# Fitting a nanobody to a DUF4180 protein

A methionine on a helix sits at the heart of this site, with tyrosines close by and charged residues toward the edges. The target is a DUF4180 domain-containing protein from Chloroflexota, possibly a single domain of it, and the binder is a 121-residue nanobody. Every structure and outcome here comes from a model's predictions, and none has been tested experimentally.

Target sequence: MADTLTTIQGVQMLVCAPDGKKLTGESEAVELIGETMYHGVDWILMPVERLDANFFQLKNRLAGHIIQKFVTYRKRLVILGDISSYVEQSSAFKAFVAETNRGTQIWFLKDLTELAARLEHMQQRECQ

Starting nanobody: QVQLQESGGGLVQPGGSLRLSCAASGRTVSTDLMSWFRQAPGKEREFVAVATGGGGITFYADSVQGRFTVSRDDAKNTVYLQMNSLKPEDTAVYYCAINRRPNRFRVYQYWGQGTQVTVSA

The predicted pose of the binder on its target:
């Protein structure tokens, strides 16, 4: 299944296929960022299936390194899916998700309904 | 809005060097992401390098890391790609691109017309 372009709440996004190449390090992040630059989009919708278990282990610093690449290129990454098992297993990860979700660049969201609501809220604040 | 003009392509032997230029006109682009892509015959266009606005931050595809250097001259509204240690697999049409971000929801993308680089024994 190939990655696709779609529009959600008027925002064009690169939607990563769930069975695509896993985002295992900075090199894979650069490749994905290049794909977004080719298509002229800044928003990436990443299903949780594209992340491996090492992403969720904060002491190896992998999540921070990967996220910093997207932040540096001013890309907005939405990680979509159920991460409750990781959150329940680690209070450090729970805090990381909560803090990350307070910003506007990286979001851990359950589903598209939640994404649509967040986008709508953000767009209303921008117009004000 | 903005027009991009690439130059500096040509024929070079393996191990040689070329410097590509991409001049922007129509507006100042000093705060935009400026990037290089390439497309070899029969292949999809691929990312090569990017320079962020405000200088200092550059990133490269693994295949060119250590051989290519991207730089910006914001006073001339121009981005450069210095290509050293060229290999036959670097043969492609090289494109300059700019990503303009009027807000965090929209990107407008502008492409140059491309310049041919041929690395041939």

Residues are numbered sequentially along each chain, not by an antibody convention. The nanobody's framework covers the target helix bearing Met37 and Tyr38. Of its binding loops, CDR2 lies against target Tyr73, while CDR3 reaches across target Asp42 and Trp43 toward Glu126. Each variant mutates the best design so far and is compared with it.

## 1. R106S+Q109F

What happens when CDR3 trades an arginine for serine and a glutamine for phenylalanine?

Prediction: Computed binding goes down. Binder Arg106 has no lasting contact, but Gln109 rests on target Gly40 and hydrogen-bonds to the backbone of Met37 and Gly40. Phenylalanine's side chain cannot make those bonds. The model cannot place this variant confidently, however, and neither mutation can be blamed alone. Both are dropped.

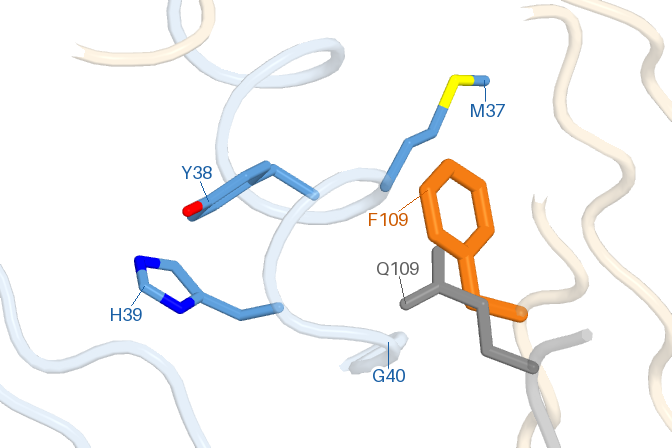
Q109F beside target Met37, Tyr38, His39 and Gly40, with the old side chain gray, the new one orange and the target's residues blue. In every panel, a dashed line is a polar contact in that particular model; the description keeps to bonds found in a majority of the models.

## 2. R101Y

Can tyrosine stand in for this CDR3 arginine?

Prediction: Predicted affinity decreases, and the variant's position on the target is uncertain. Binder Arg101 lies against target Asp42 and Arg74, forms a salt bridge with Asp42 and hydrogen-bonds to the Tyr73 backbone. Losing the charge pair probably outweighs any relief from repulsion by nearby target Lys75. Arg101 stays.

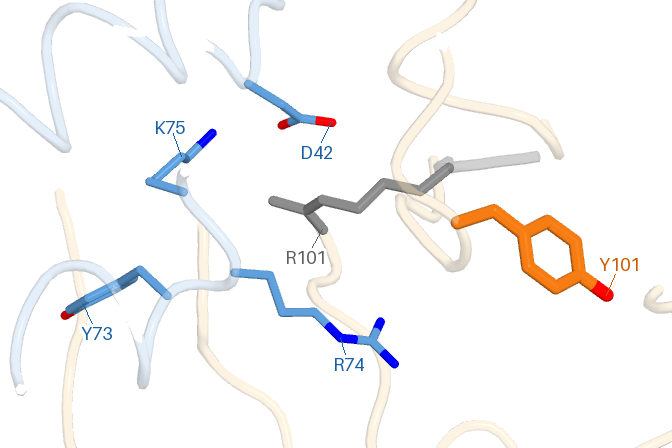
R101Y with target Asp42, Tyr73, Arg74 and Lys75.

## 3. R104W

How does tryptophan fare further along CDR3?

Prediction: The nanobody is less likely to bind, by the model. Binder Arg104 presses against target Arg76, Met122 and Glu126, with a salt bridge to Glu126. It also hydrogen-bonds to target Thr104 and, through its own backbone, to Trp43. A broad, rigid ring may not fit where a flexible chain does, though no reliable structure emerges to confirm this. The mutation is discarded.

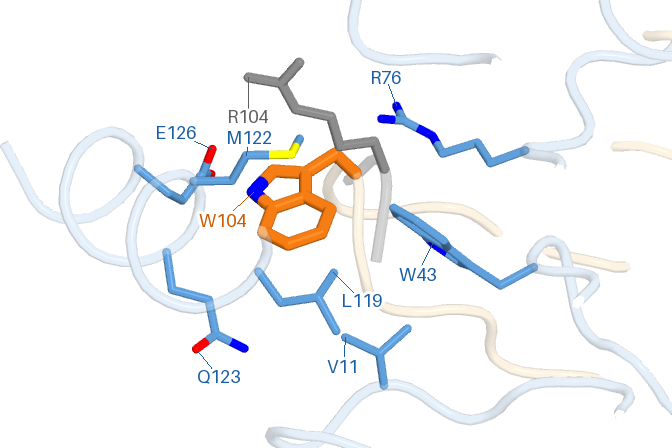
R104W among target residues including Trp43, Arg76, Met122 and Glu126.

## 4. L33D

What does a negative charge in CDR1 do?

Prediction: Computed binding goes up sharply. Binder Leu33 only grazes target Met37 and Tyr73, whereas aspartate forms a salt bridge with target Arg74. Turning an underused hydrophobic side chain into a charge partner appears to matter more than the accompanying loss of contact between binder Val50 and target Tyr73. L33D is carried forward.

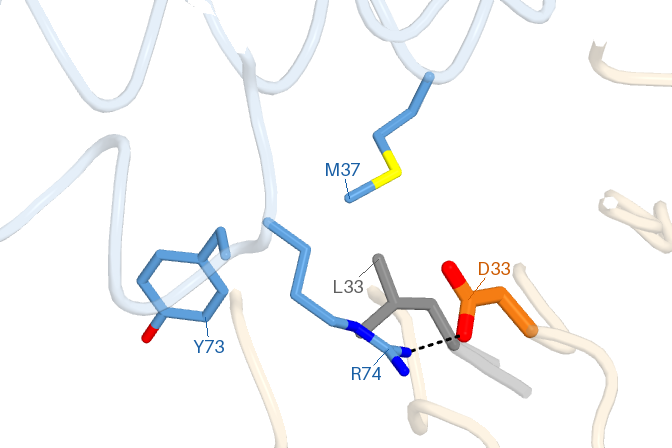
L33D with target Met37, Tyr73 and Arg74.

## 5. R101G+R106L

What follows when two CDR3 arginines become glycine and leucine?

Prediction: Predicted affinity decreases steeply, with no dependable placement of the nanobody. Glycine removes binder Arg101's packing and salt bridge with target Asp42, while Arg106 merely brushes target Gly10. The result agrees with R101Y in suggesting that the charge pair matters, though the mutations are not separated here. Neither is kept.

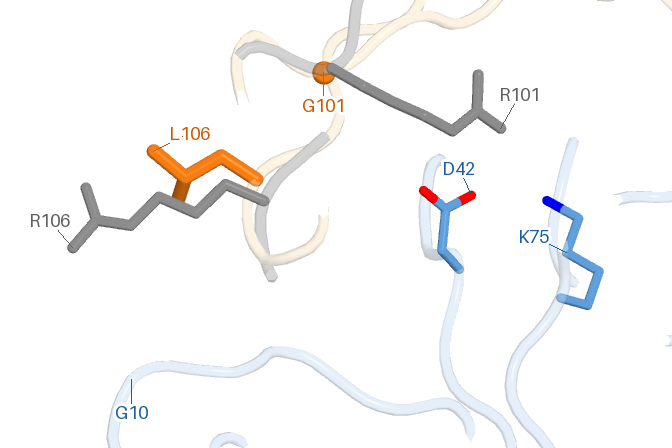
R101G+R106L with target Gly10, Asp42 and Lys75.

## 6. D33T

Can a small, neutral, polar residue replace the CDR1 aspartate?

Prediction: The variant is far less likely to bind, by the model. Binder Asp33's salt bridge with target Arg74 disappears, and threonine finds no stable contact. New packing of binder Gln109 on target Gly40 does not compensate. With leucine and threonine both well behind aspartate, negative charge is the likely advantage. Asp33 remains.

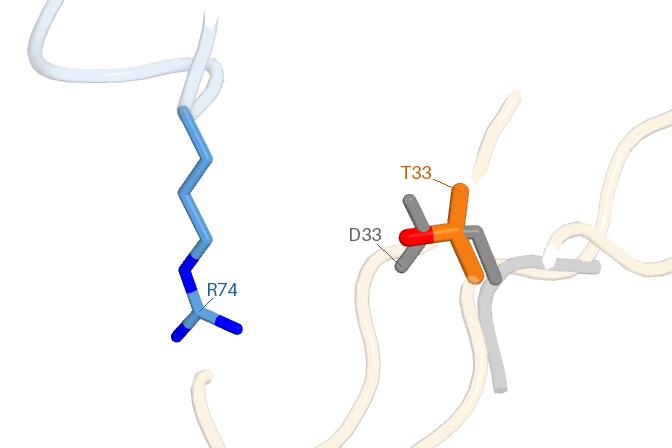
D33T near target Arg74.

## 7. R104M

What if this CDR3 arginine becomes methionine?

Prediction: Computed binding holds about steady. Binder Met104 keeps the backbone hydrogen bond to target Trp43 and the packing on Arg76 and Met122. It gives up the salt bridge with Glu126, but also the like charge beside Arg76. These effects may cancel, or the backbone bond and packing may simply matter more. Arg104 is retained.

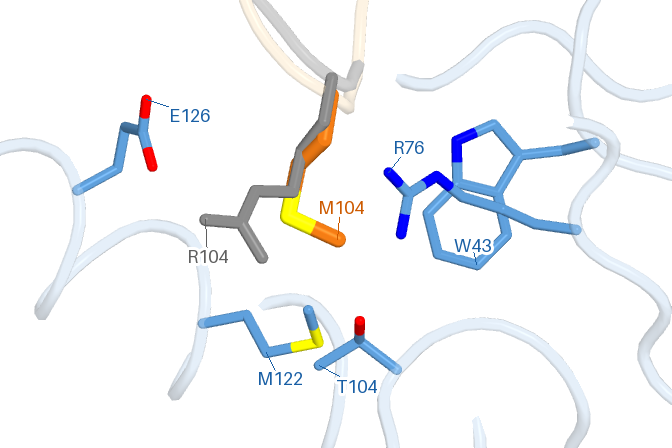
R104M with target Trp43, Arg76, Thr104, Met122 and Glu126.

## 8. Q109W

How does the end of CDR3 respond to tryptophan?

Prediction: Computed binding goes down a long way, and the model is unsure where the nanobody sits. In the best design so far, binder Gln109 hydrogen-bonds to the backbone of target Met37 and Tyr38. Exposed backbone near a helix end suits a slim amide, and a bulky ring probably cannot reproduce that fit. The earlier variant containing Q109F is consistent with this. Gln109 stays.

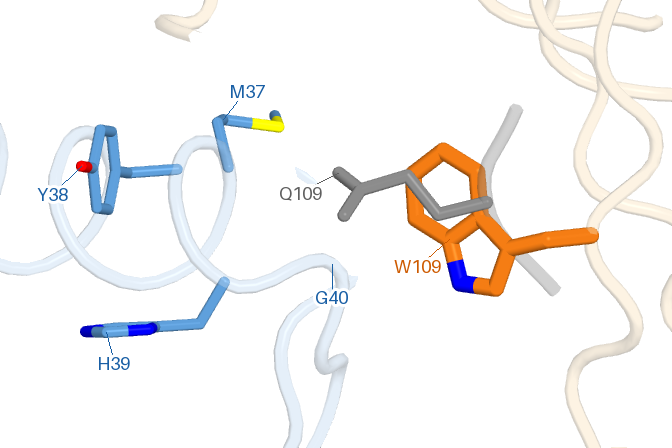
Q109W beside target Met37, Tyr38, His39 and Gly40.

## 9. V107R

What comes of swapping a CDR3 valine for arginine?

Prediction: Predicted affinity decreases. Like valine, binder Arg107 lies on target Gly40, Val41 and Asp42, and it adds a hydrogen bond to the Val41 backbone and a salt bridge with Asp42. Yet it also brings positive charge near target Lys75, and binder Arg101 already pairs with Asp42. Repulsion and the cost of shedding water may outweigh the added bonds. V107R is dropped.

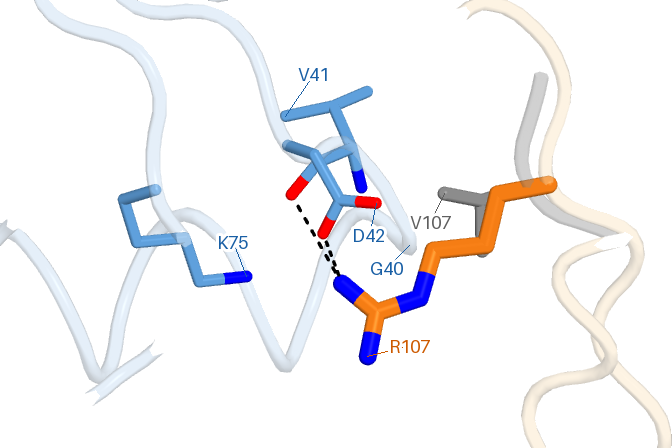
V107R with target Gly40, Val41, Asp42 and Lys75.

## 10. I57P

What does proline do in CDR2?

Prediction: The nanobody is more likely to bind, by the model. Binder Pro57 rests on target Tyr73 just as isoleucine does. Elsewhere, binder Thr52 gains contact with Tyr73, and binder Arg101 with target Arg74. Proline restricts the backbone, so it may hold the loop in a shape that suits the tyrosine ring. I57P joins the best design so far.

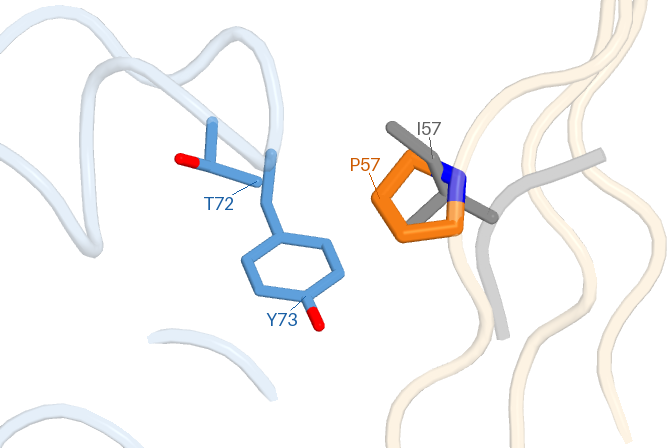
I57P with target Thr72 and Tyr73.

## 11. F59L+V107L

What happens with leucine at one position in CDR2 and another in CDR3?

Prediction: Predicted affinity increases greatly. Binder Leu59 keeps phenylalanine's packing on target Val30, Ile33 and Tyr73 but loses Lys69. Binder Leu107 stays on target Gly40 and Val41 but leaves Asp42. Both now keep their uncharged neighbours and shed a charged one, which may suit a hydrophobic side chain. Still, these contacts do not explain so large a gain, and neither mutation can take the credit alone. Both are carried forward.

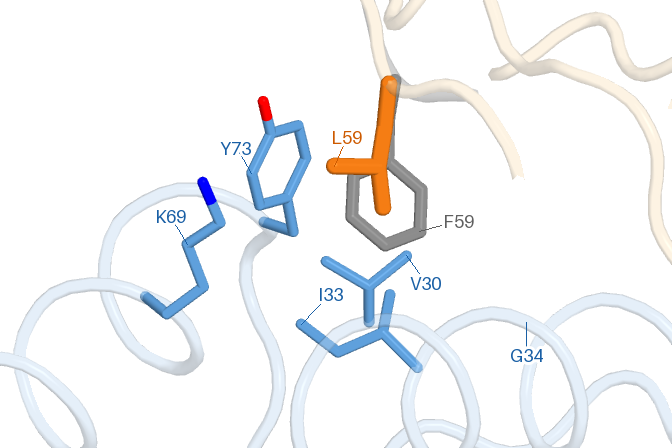
F59L with target Val30, Ile33, Gly34, Lys69 and Tyr73.

## 12. N99M

How does methionine compare with asparagine near the start of CDR3?

Prediction: Computed binding goes down. Binder Asn99 hydrogen-bonds to the backbone of target Met37, whereas methionine only leans against that residue. Binder Gln109 also loses its bond to the target Tyr38 backbone. Hydrophobic packing seems a poor exchange for polar partners along this stretch of backbone, so Asn99 is kept.

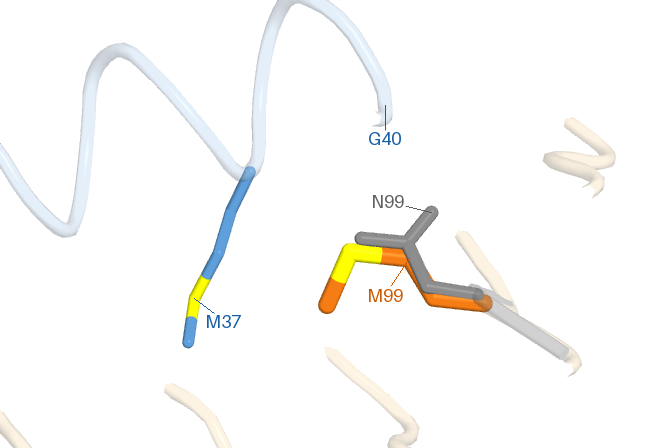
N99M with target Met37 and Gly40.

## 13. S35T

Does an extra methyl group at the end of CDR1 matter?

Prediction: Predicted affinity is essentially unchanged. Serine and threonine at binder position 35 both make only glancing contact with target Met37, so the methyl apparently adds no useful packing. Ser35 stays.

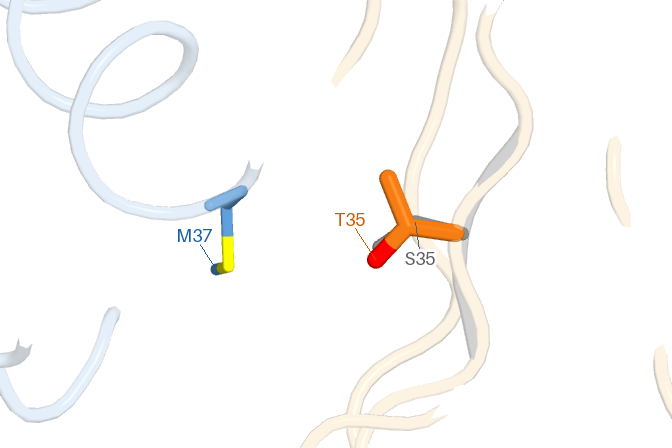
S35T near target Met37.

## 14. T31V

What if a CDR1 threonine becomes the similarly shaped valine?

Prediction: The variant is about as likely to bind, by the model. Either side chain at binder position 31 scarcely reaches target Arg74, which suggests that threonine's hydroxyl contributes little to the interface. The mutation is not adopted.

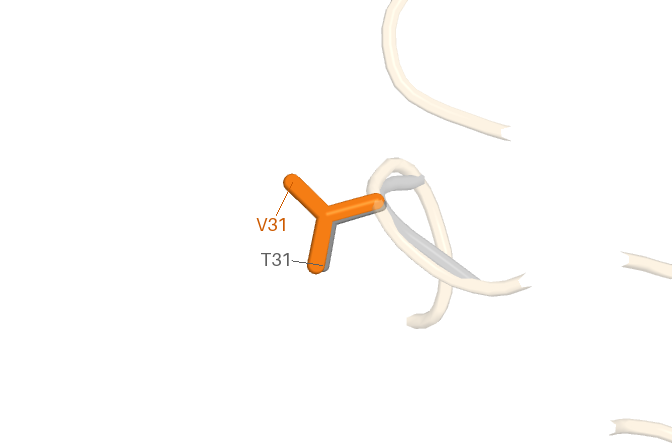
T31V, with no target residue close enough to be drawn.

## 15. R104K

Does the kind of positive side chain matter at this CDR3 position?

Prediction: Computed binding stays roughly level. Binder Lys104 preserves the backbone bond to target Trp43, the packing on Arg76 and Met122, and the salt bridge with Glu126, against which it now also packs. The like charge near Arg76 persists. Lysine appears to do much the same job, and Arg104 remains.

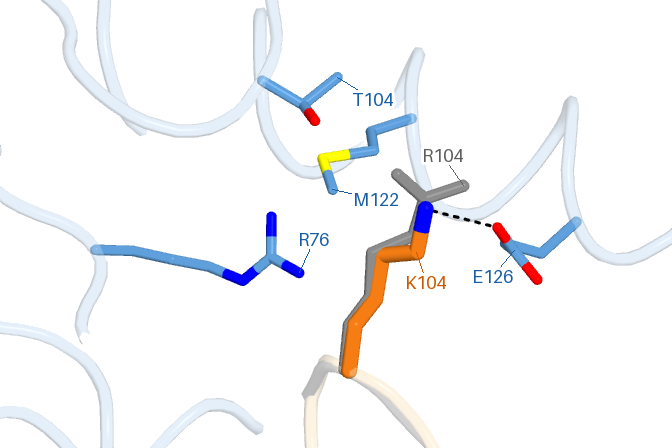
R104K with target Arg76, Thr104, Met122 and Glu126.

## 16. R106Y

What does an aromatic ring do in place of this CDR3 arginine?

Prediction: Predicted affinity hardly moves. Binder Arg106 skims target Gly10, and tyrosine extends that faint contact to Val11 and Gln123 without settling against any of them. Such light touches seem to add little, and R106Y is set aside.

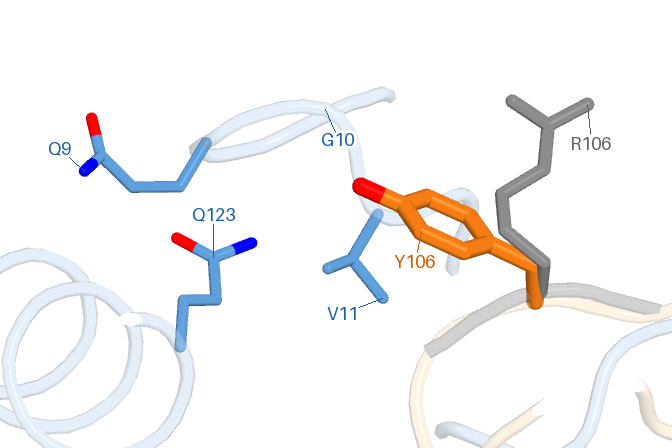
R106Y near target Gln9, Gly10, Val11 and Gln123.

## 17. R106A

What if the same side chain is cut back to alanine?

Prediction: By the model, binding is about as likely as before. Binder Ala106 makes no sustained contact, but there is only arginine's faint touch on target Gly10 to lose. This tolerance hints that positions 109 and 101 account for the earlier declines involving position 106. The best design so far is unchanged.

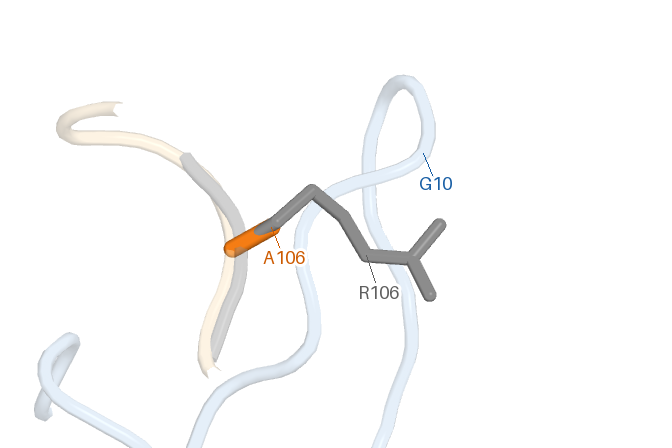
R106A near target Gly10.

## 18. R104L+R106G

What happens when these two CDR3 arginines become leucine and glycine?

Prediction: Computed binding is much the same. Binder Leu104 loses the salt bridge but keeps the backbone bond to target Trp43 and packs on Arg76, Met122 and Glu126. Binder Gly106 has no regular contact, while Leu107 gains packing on target Asp42. As with methionine, position 104 seems able to manage without a charge. Neither mutation is kept.

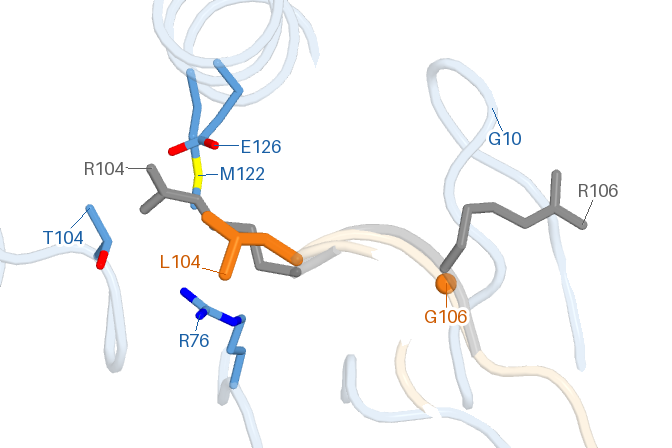
R104L+R106G with target Gly10, Arg76, Thr104, Met122 and Glu126.

## The resulting design

The best design overall is variant 11, which carries L33D+I57P+F59L+V107L. Its predicted affinity is far higher than the starting nanobody's, and the model is confident of its interface.

Final nanobody: QVQLQESGGGLVQPGGSLRLSCAASGRTVSTDDMSWFRQAPGKEREFVAVATGGGGPTLYADSVQGRFTVSRDDAKNTVYLQMNSLKPEDTAVYYCAINRRPNRFRLYQYWGQGTQVTVSA

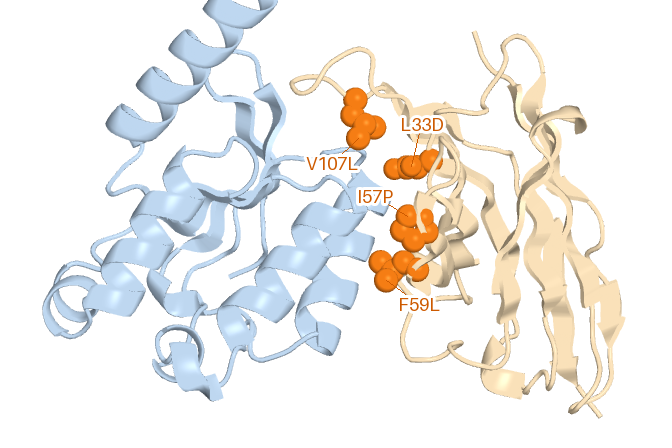
The whole final complex, with the target pale blue, the binder pale orange and the side chains that differ from the start as orange spheres.

## What this target wants from a binder

The predictions favor hydrophobic cover for target Met37 and Tyr38, supplied by binder Phe37, Arg45's long side chain, Phe47, Val50 and Trp111. Binder Phe105 packs against target Val11, Trp43 and the helix bearing Met122. None of these binder residues is mutated here, so their importance is inferred from contacts alone.

Around target Tyr73, the model prefers proline at binder position 57. It also favors leucines at 59 and 107, judged only as a pair. The backbone of target Met37 and Tyr38 appears to need amide partners, binder Asn99 and Gln109.

The favored charges are aspartate at binder position 33, near target Arg74, and arginine at 101, paired with target Asp42. Asp33's salt bridge is not among the steady contacts of the final model, so its support comes from the substitutions at that position. Binder position 104 keeps its backbone bond to target Trp43 with arginine, lysine, methionine or leucine. Position 106 is permissive, and conservative swaps at 31 and 35 make little difference.

The predictions argue against tryptophan at binder position 104, aromatic rings at 109, methionine at 99, arginine at 107, and giving up the charge at 33 or 101.